Substitutions in a minibinder against a NifU C-terminal domain protein

The target is a bacterial NifU C-terminal domain-containing protein, from a family associated with iron-sulfur cluster assembly. Its binding site is a largely helical surface with an adjoining loop.

Target sequence: MQSLENRVIELMQTLRPYLQEDEGDIEFVRFEDETSVLEVRFLGNCKTCPLSAMTLRAGIERYLLARIPEIRRVESVP

Starting minibinder, 91 residues: QNHFTFNLKGSSPKEQALEIAEQSKEFMIENLAEKVGLPESLFEKLMDHFVKNYVKNNNDVEKQIKTFLKMRRIHRMSKSKIKKLAKKYNQ

Computed backbone of the complex, before any changes:
Amino acid sequence: MQSLENRVIELMQTLRPYLQEDEGDIEFVRFEDETSVLEVRFLGNCKTCPLSAMTLRAGIERYLLARIPEIRRVESVP
Amino acid sequence: QNHFTFNLKGSSPKEQALEIAEQSKEFMIENLAEKVGLPESLFEKLMDHFVKNYVKNNNDVEKQIKTFLKMRRIHRMSKSKIKKLAKKYNQ
Repeated sequence: MQSLENRVIELMQTLRPYLQEDEGDIEFVRFEDETSVLEVRFLGNCKTCPLSAMTLRAGIERYLLARIPEIRRVESVP
Repeated sequence: QNHFTFNLKGSSPKEQALEIAEQSKEFMIENLAEKVGLPESLFEKLMDHFVKNYVKNNNDVEKQIKTFLKMRRIHRMSKSKIKKLAKKYNQ
């Protein structure tokens, strides 16, 4: 059985090419067990793009929560 | 500003996809339409295509991410290219 963190990191690898097409990226930071919040960090063009909040909610969070129901929310950190 | 959030009241994935798409459309119109210098109605037609595709693909994250990538690139496109795109999707 694969750990929750390894499942998250593996799934996030499938998202990276789509962000990299626009010279951005995303990385895993931590999964906070007590709140069930996944913390990620936008990189490159995604750090300052005003659309990154929409990308987080409408694409990344929906993808991950559908596949890993243990995640309650995904948040970006600086 | 960076404080965009969605207000989701729907109980199903399709209902939430519609809410996300419509609120994203409103955000884009409010923040990008004037910057790109297009008539609001033409920009709205382009955003309606986005909404339709996002809701249609509510269970296909790859297509939804690609839809957002196309939308993101609008702020970097020339006015003539955006007009072509809006006409293409309004056929």

The binder initially lays its first and third helices across target Leu51, Met54, Ala58 and Gly59, with target Tyr18, Asp22, Arg62 and Tyr63 around them. All structures and binding outcomes here come from computation rather than measurement. Each candidate is made from the best design so far, called the parent, and compared with it.

With p.Asn58Asp in place, the binder is predicted to bind about as well as the parent. This loop residue only grazes target Arg62 as either asparagine or aspartate, so the added negative charge finds no salt bridge. The parent stays.

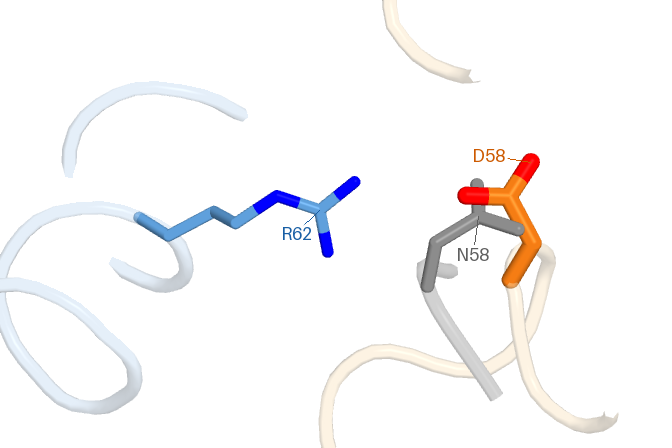
Binder p.Asn58Asp beside target Arg62, with the old side chain in gray, the new one in orange and target residues in blue. Only one of the repeated predictions is pictured each time, with dashes for its possible hydrogen bonds; a bond that most other predictions lack is treated as absent in the text.

The p.Ser24Leu candidate is expected to perform on par with the parent. In the first helix, leucine packs against target Met54, which serine hardly reaches, but binder Tyr54 loses its hydrogen bond to target Arg62. The gain and loss may cancel, and the substitution is not kept.

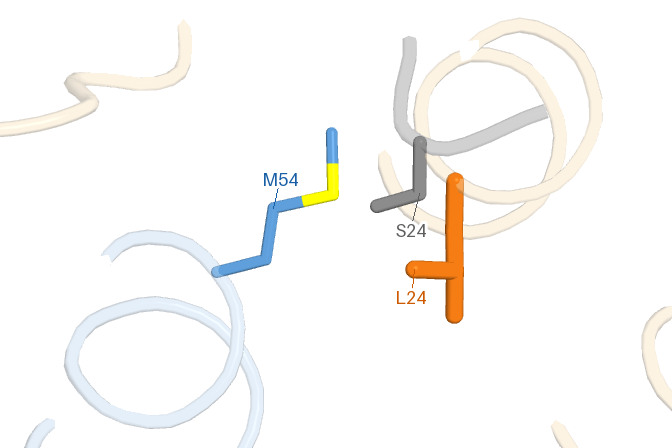
Binder p.Ser24Leu beside target Met54.

Between the parent and a candidate carrying p.Arg72Pro and p.Arg73Leu, the better predicted binder is the parent. Binder Arg72 forms a salt bridge with target Asp22 and rests against target Cys49 and Leu51, while binder Arg73 brushes target Glu21 and Asp22. The candidate cannot be placed reliably, so its contacts are unknown. Proline may disrupt the third helix, although neither substitution is tested alone.

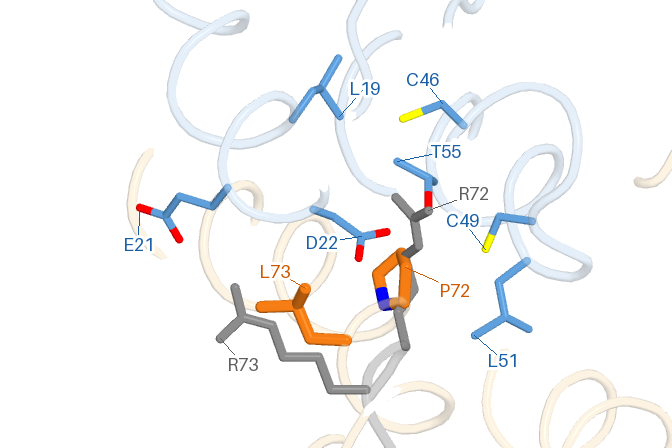
Binder p.Arg72Pro and p.Arg73Leu with target Glu21, Asp22, Cys49 and Leu51.

With p.Ile65Leu, predicted binding is far better, and this candidate becomes the parent. Isoleucine in the third helix lies against target Gly59. Leucine keeps that contact and also reaches target Tyr63, while binder Val61 gains packing against target Arg62. The two side chains are the same size, so shape is the likely explanation: branching farther from the backbone seems to suit the space beside the glycine.

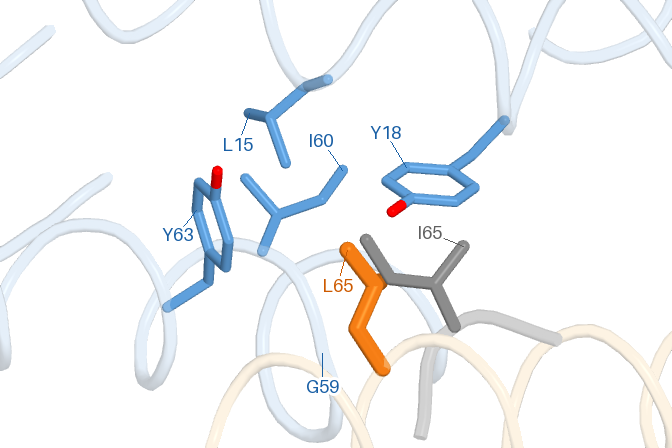
Binder p.Ile65Leu among target Leu15, Tyr18, Gly59, Ile60 and Tyr63.

Against the target, p.Glu62Ile is computed to perform worse than the parent. In the parent's third helix, glutamate hydrogen-bonds to target Tyr18, pairs with target Arg67 and leans on target Tyr63. Isoleucine retains only the Tyr63 packing, which binder Leu65 now loses. A hydrocarbon side chain cannot replace those polar interactions, and that probably accounts for the decline.

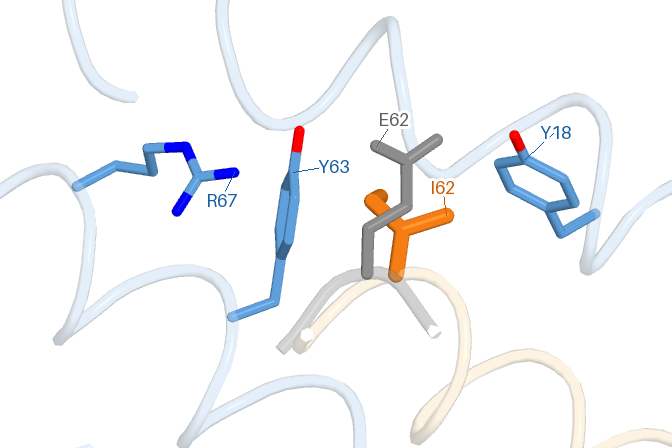
Binder p.Glu62Ile with target Tyr18, Tyr63 and Arg67.

Of the parent and the p.Gln64Ala candidate, the prediction favors the parent. Binder Gln64 hydrogen-bonds to target Arg62 from the third helix, whereas alanine has no polar side chain and scarcely meets it. No other contact changes, which points to that bond as useful.

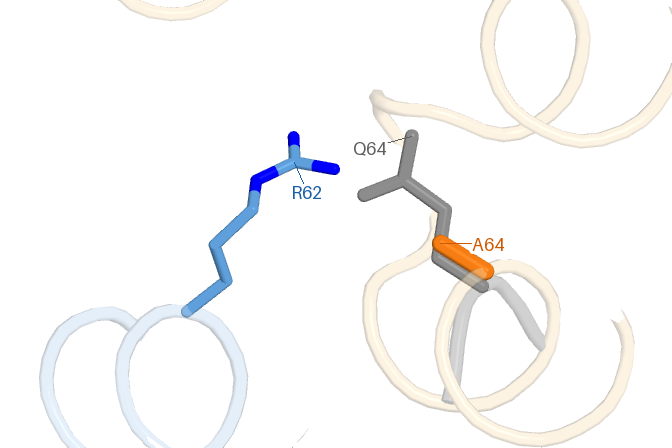
Binder p.Gln64Ala beside target Arg62.

With p.Pro13Gln in place, modelled binding is about the same. Proline in the first helix only skims target Arg62, and glutamine makes a hydrogen bond to it. Contacts also appear elsewhere, including binder His75 against target Pro50. The contacts do not explain why these additions bring no benefit, and the parent is retained.

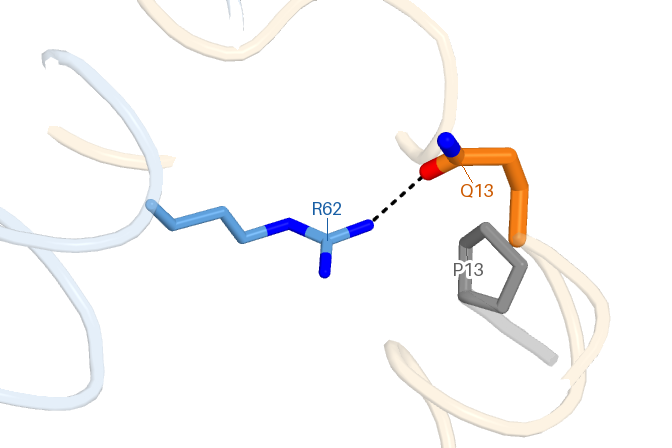
Binder p.Pro13Gln beside target Arg62.

The candidate combining p.Gln16Glu and p.Glu62Met is predicted to perform worse than the parent. Binder position 16 goes from no persistent contact to a glancing one with target Arg62. Methionine at 62 lies against target Tyr18 and Tyr63 but gives up the hydrogen bond to Tyr18 and the salt bridge to target Arg67, and binder Leu65 again loses target Tyr63. The resemblance to p.Glu62Ile suggests a cost at position 62, though the substitutions are not separated.

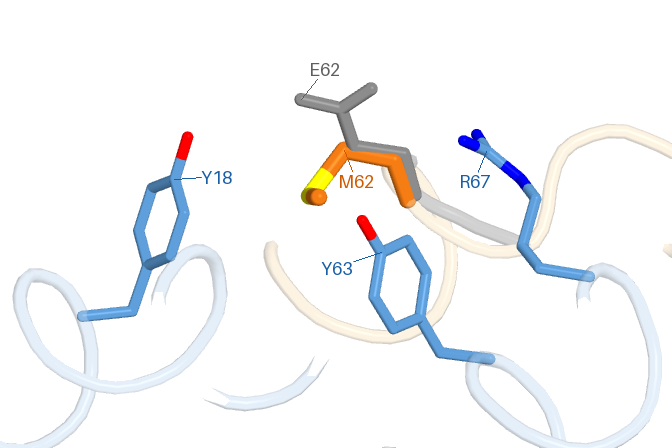
Binder p.Glu62Met with target Tyr18, Tyr63 and Arg67.

Between the parent and p.Asn31Lys, the better predicted binder is the candidate, which is carried forward. Asparagine in the first helix has no lasting contact, while lysine reaches target Leu51. The partner is hydrophobic, so lysine's long aliphatic stem may matter more than its charge. Binder Phe4 and Glu62 also gain packing, against target Ala53 and Tyr18 respectively.

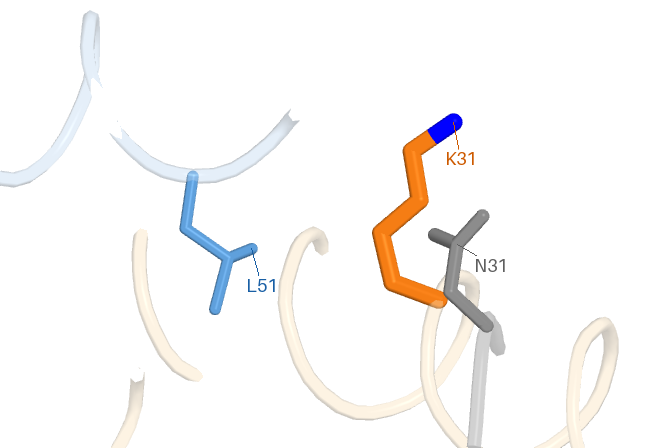
Binder p.Asn31Lys beside target Leu51.

With p.Phe4Asn and p.Leu65Arg together, the binder is expected to bind far worse. Asparagine gives up the phenylalanine's packing against target Ala53 and Met54. Arginine hydrogen-bonds to target Thr14 and touches target Leu15 and Tyr63, but loses leucine's contacts with target Tyr18 and Gly59. The hydrogen bonds from binder Tyr54 to target Arg62 and from binder Glu62 to target Tyr18 also disappear. A long, charged side chain in a hydrophobic space is a plausible cause, although both substitutions may contribute.

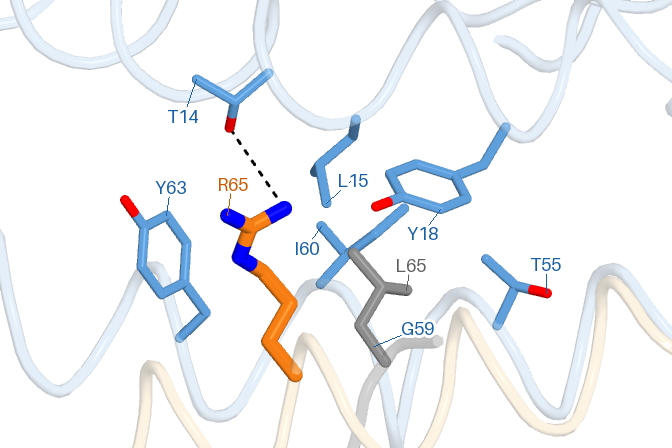
Binder p.Leu65Arg among target Thr14, Leu15, Tyr18, Gly59 and Tyr63.

Against the target, p.Leu69Met is modelled as performing level with the parent. Methionine preserves leucine's contact with target Tyr18 and extends to target Leu19. This third-helix position seems to accept either hydrophobic side chain, and leucine stays.

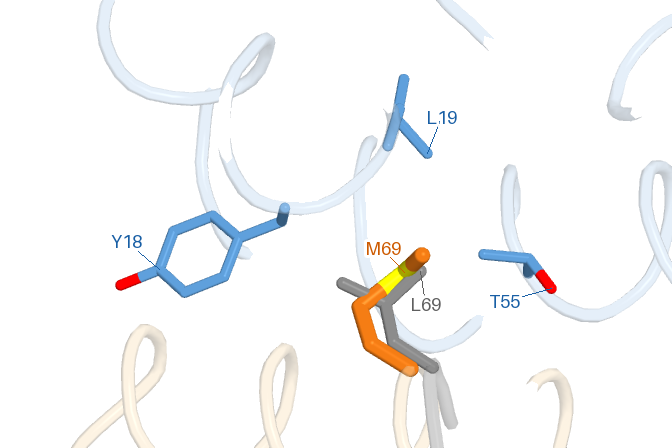
Binder p.Leu69Met with target Tyr18, Leu19 and Thr55.

Of the parent and the p.Phe68Ile candidate, the candidate is computed to bind better, and it becomes the parent. Phenylalanine in the third helix covers target Met54 and Ala58. Isoleucine keeps only Ala58 in this model, and binder Tyr54 now packs against that alanine too. A smaller side chain may let the neighboring parts of the binder settle more comfortably on the target helix.

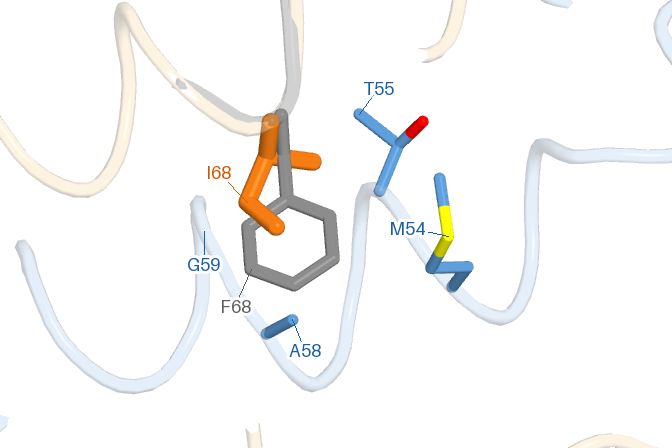
Binder p.Phe68Ile facing target Met54, Thr55, Ala58 and Gly59.

With p.Asn58Ala and p.Arg72Gln in place, predicted binding improves, and both are kept. Binder residue 58, previously just within reach of target Arg62, now forms a backbone hydrogen bond with it. Glutamine at 72 preserves the packing against target Cys49 and Leu51 and trades the salt bridge with target Asp22 for a hydrogen bond to target Thr55. Binder Gln16 also gains a hydrogen bond to target Arg62. Neither substitution can take the credit alone, but that salt bridge appears dispensable here.

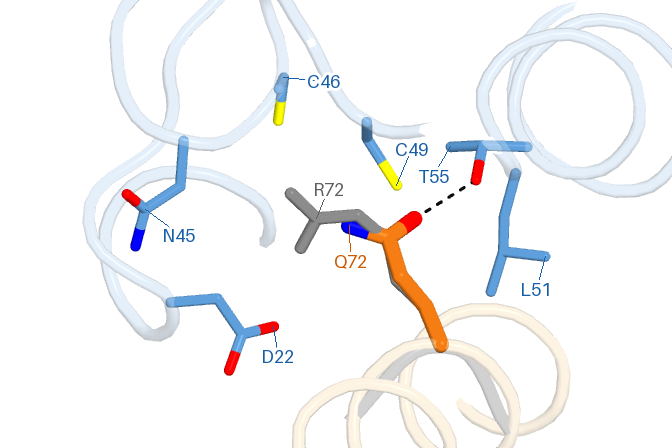
Binder p.Arg72Gln with target Asp22, Cys49, Leu51 and Thr55.

The p.Ile68Trp candidate is predicted to perform far worse than the parent. Isoleucine touches both target Met54 and Ala58 in the current parent, and so does tryptophan. Around it, however, binder Met28 and Met71 lose target Met54, and binder Leu65 loses target Tyr63. The large indole probably props the surfaces apart, consistent with the preference for isoleucine over phenylalanine.

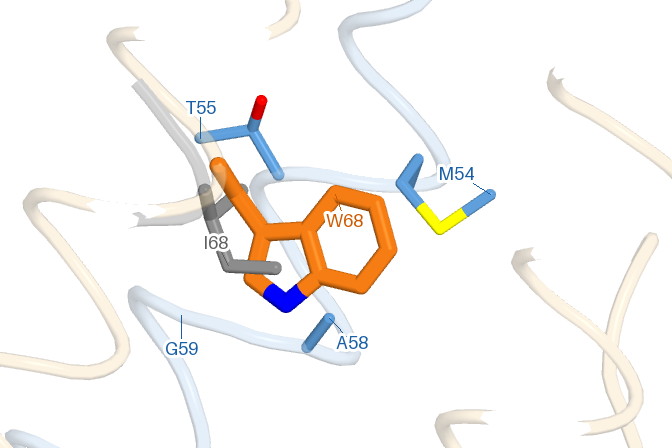
Binder p.Ile68Trp facing target Met54, Thr55, Ala58 and Gly59.

Between the parent and p.Leu65Val, the parent is the better predicted binder by a wide margin. Valine still meets target Tyr18, Gly59 and Tyr63 and adds target Leu15, so its own contacts do not explain the drop. Contacts around target Arg62 rearrange, and binder Tyr54 loses its hydrogen bond there. Like isoleucine, valine branches next to the backbone, which may seat the helix less well.

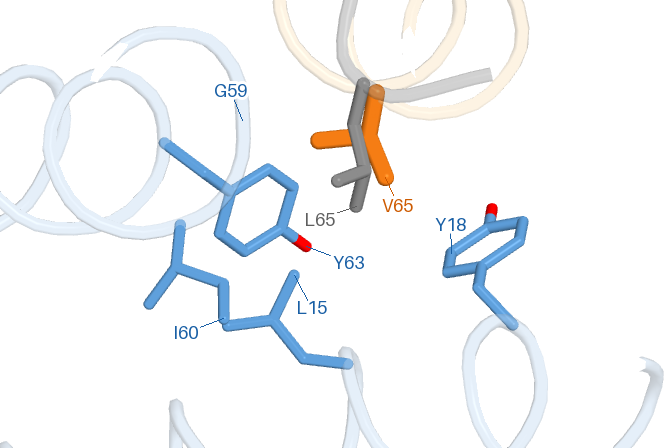
Binder p.Leu65Val among target Leu15, Tyr18, Gly59, Ile60 and Tyr63.

With p.Phe4Val, the binder is expected to bind much as the parent does. The loop phenylalanine rests on target Ala53, Met54 and Arg57, while valine makes no sustained contact. That packing apparently contributes little, and the parent is unchanged.

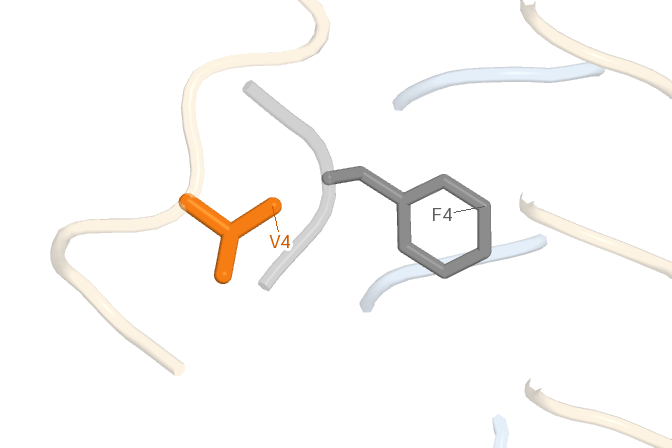
Binder p.Phe4Val, with the old binder overlaid on the new pose and no target residue near enough to draw.

Against the target, p.Glu62Phe is computed to perform far worse than the parent. Glutamate both hydrogen-bonds to and packs against target Tyr18. Phenylalanine holds no stable contact, and the binder adopts a different pose. Taken with the isoleucine and methionine candidates, this suggests that the glutamate helps orient the third helix.

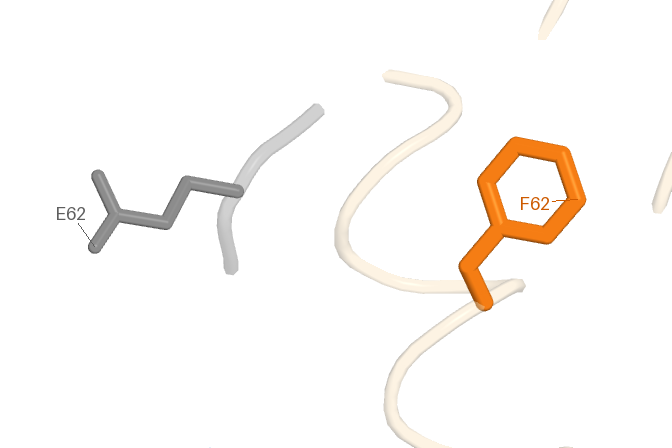
Binder p.Glu62Phe, with the old binder overlaid on the new pose and no target residue near enough to draw.

The best design overall carries p.Asn31Lys, p.Asn58Ala, p.Ile65Leu, p.Phe68Ile and p.Arg72Gln. It is predicted to bind far better than the starting design, and its interface is modelled with confidence.

Final sequence: QNHFTFNLKGSSPKEQALEIAEQSKEFMIEKLAEKVGLPESLFEKLMDHFVKNYVKNANDVEKQLKTILKMQRIHRMSKSKIKKLAKKYNQ

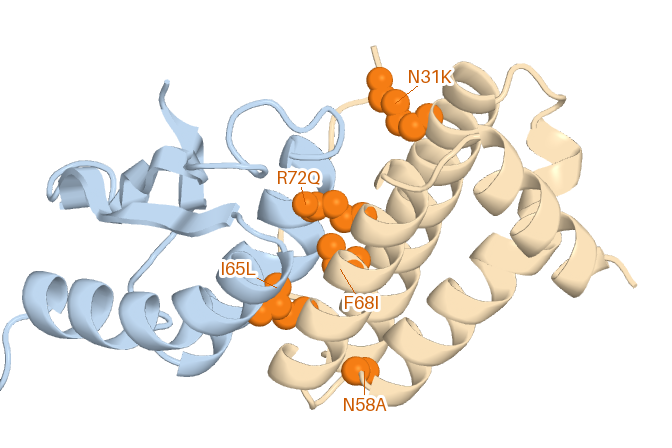
The whole final complex, with the target in pale blue, the binder in pale orange and side chains that differ from the start as orange spheres.

The predictions favor a binder whose third helix fits closely against the target surface from Met54 to Tyr63. Binder position 65 does best with leucine, over target Gly59 and between target Tyr18 and Tyr63, and position 68 with isoleucine against target Met54 and Ala58. Alongside them, binder Phe27 and Met28 cover target Leu51 and Met54, and a lysine at binder position 31 extends the cover of Leu51.

Around this hydrophobic center, the predictions favor polar partners: binder Glu62 for target Tyr18, and binder Gln64 for target Arg62, which binder Tyr54 also engages. Binder Ala58 and Gln72 are favored as a pair, with binder Arg73 and Arg76 supplying salt bridges to target Asp22. Binder positions 4, 13, 24 and 69 tolerate the single substitutions tried, and extra contacts alone do not ensure better predicted binding. The changes to avoid in the binder are beta-branched residues at 65, bulky aromatics at 68, hydrophobic replacements at 62 and truncation to alanine at 64. Arginine at 65 and proline at 72 also look unfavorable, though each is seen only alongside another substitution.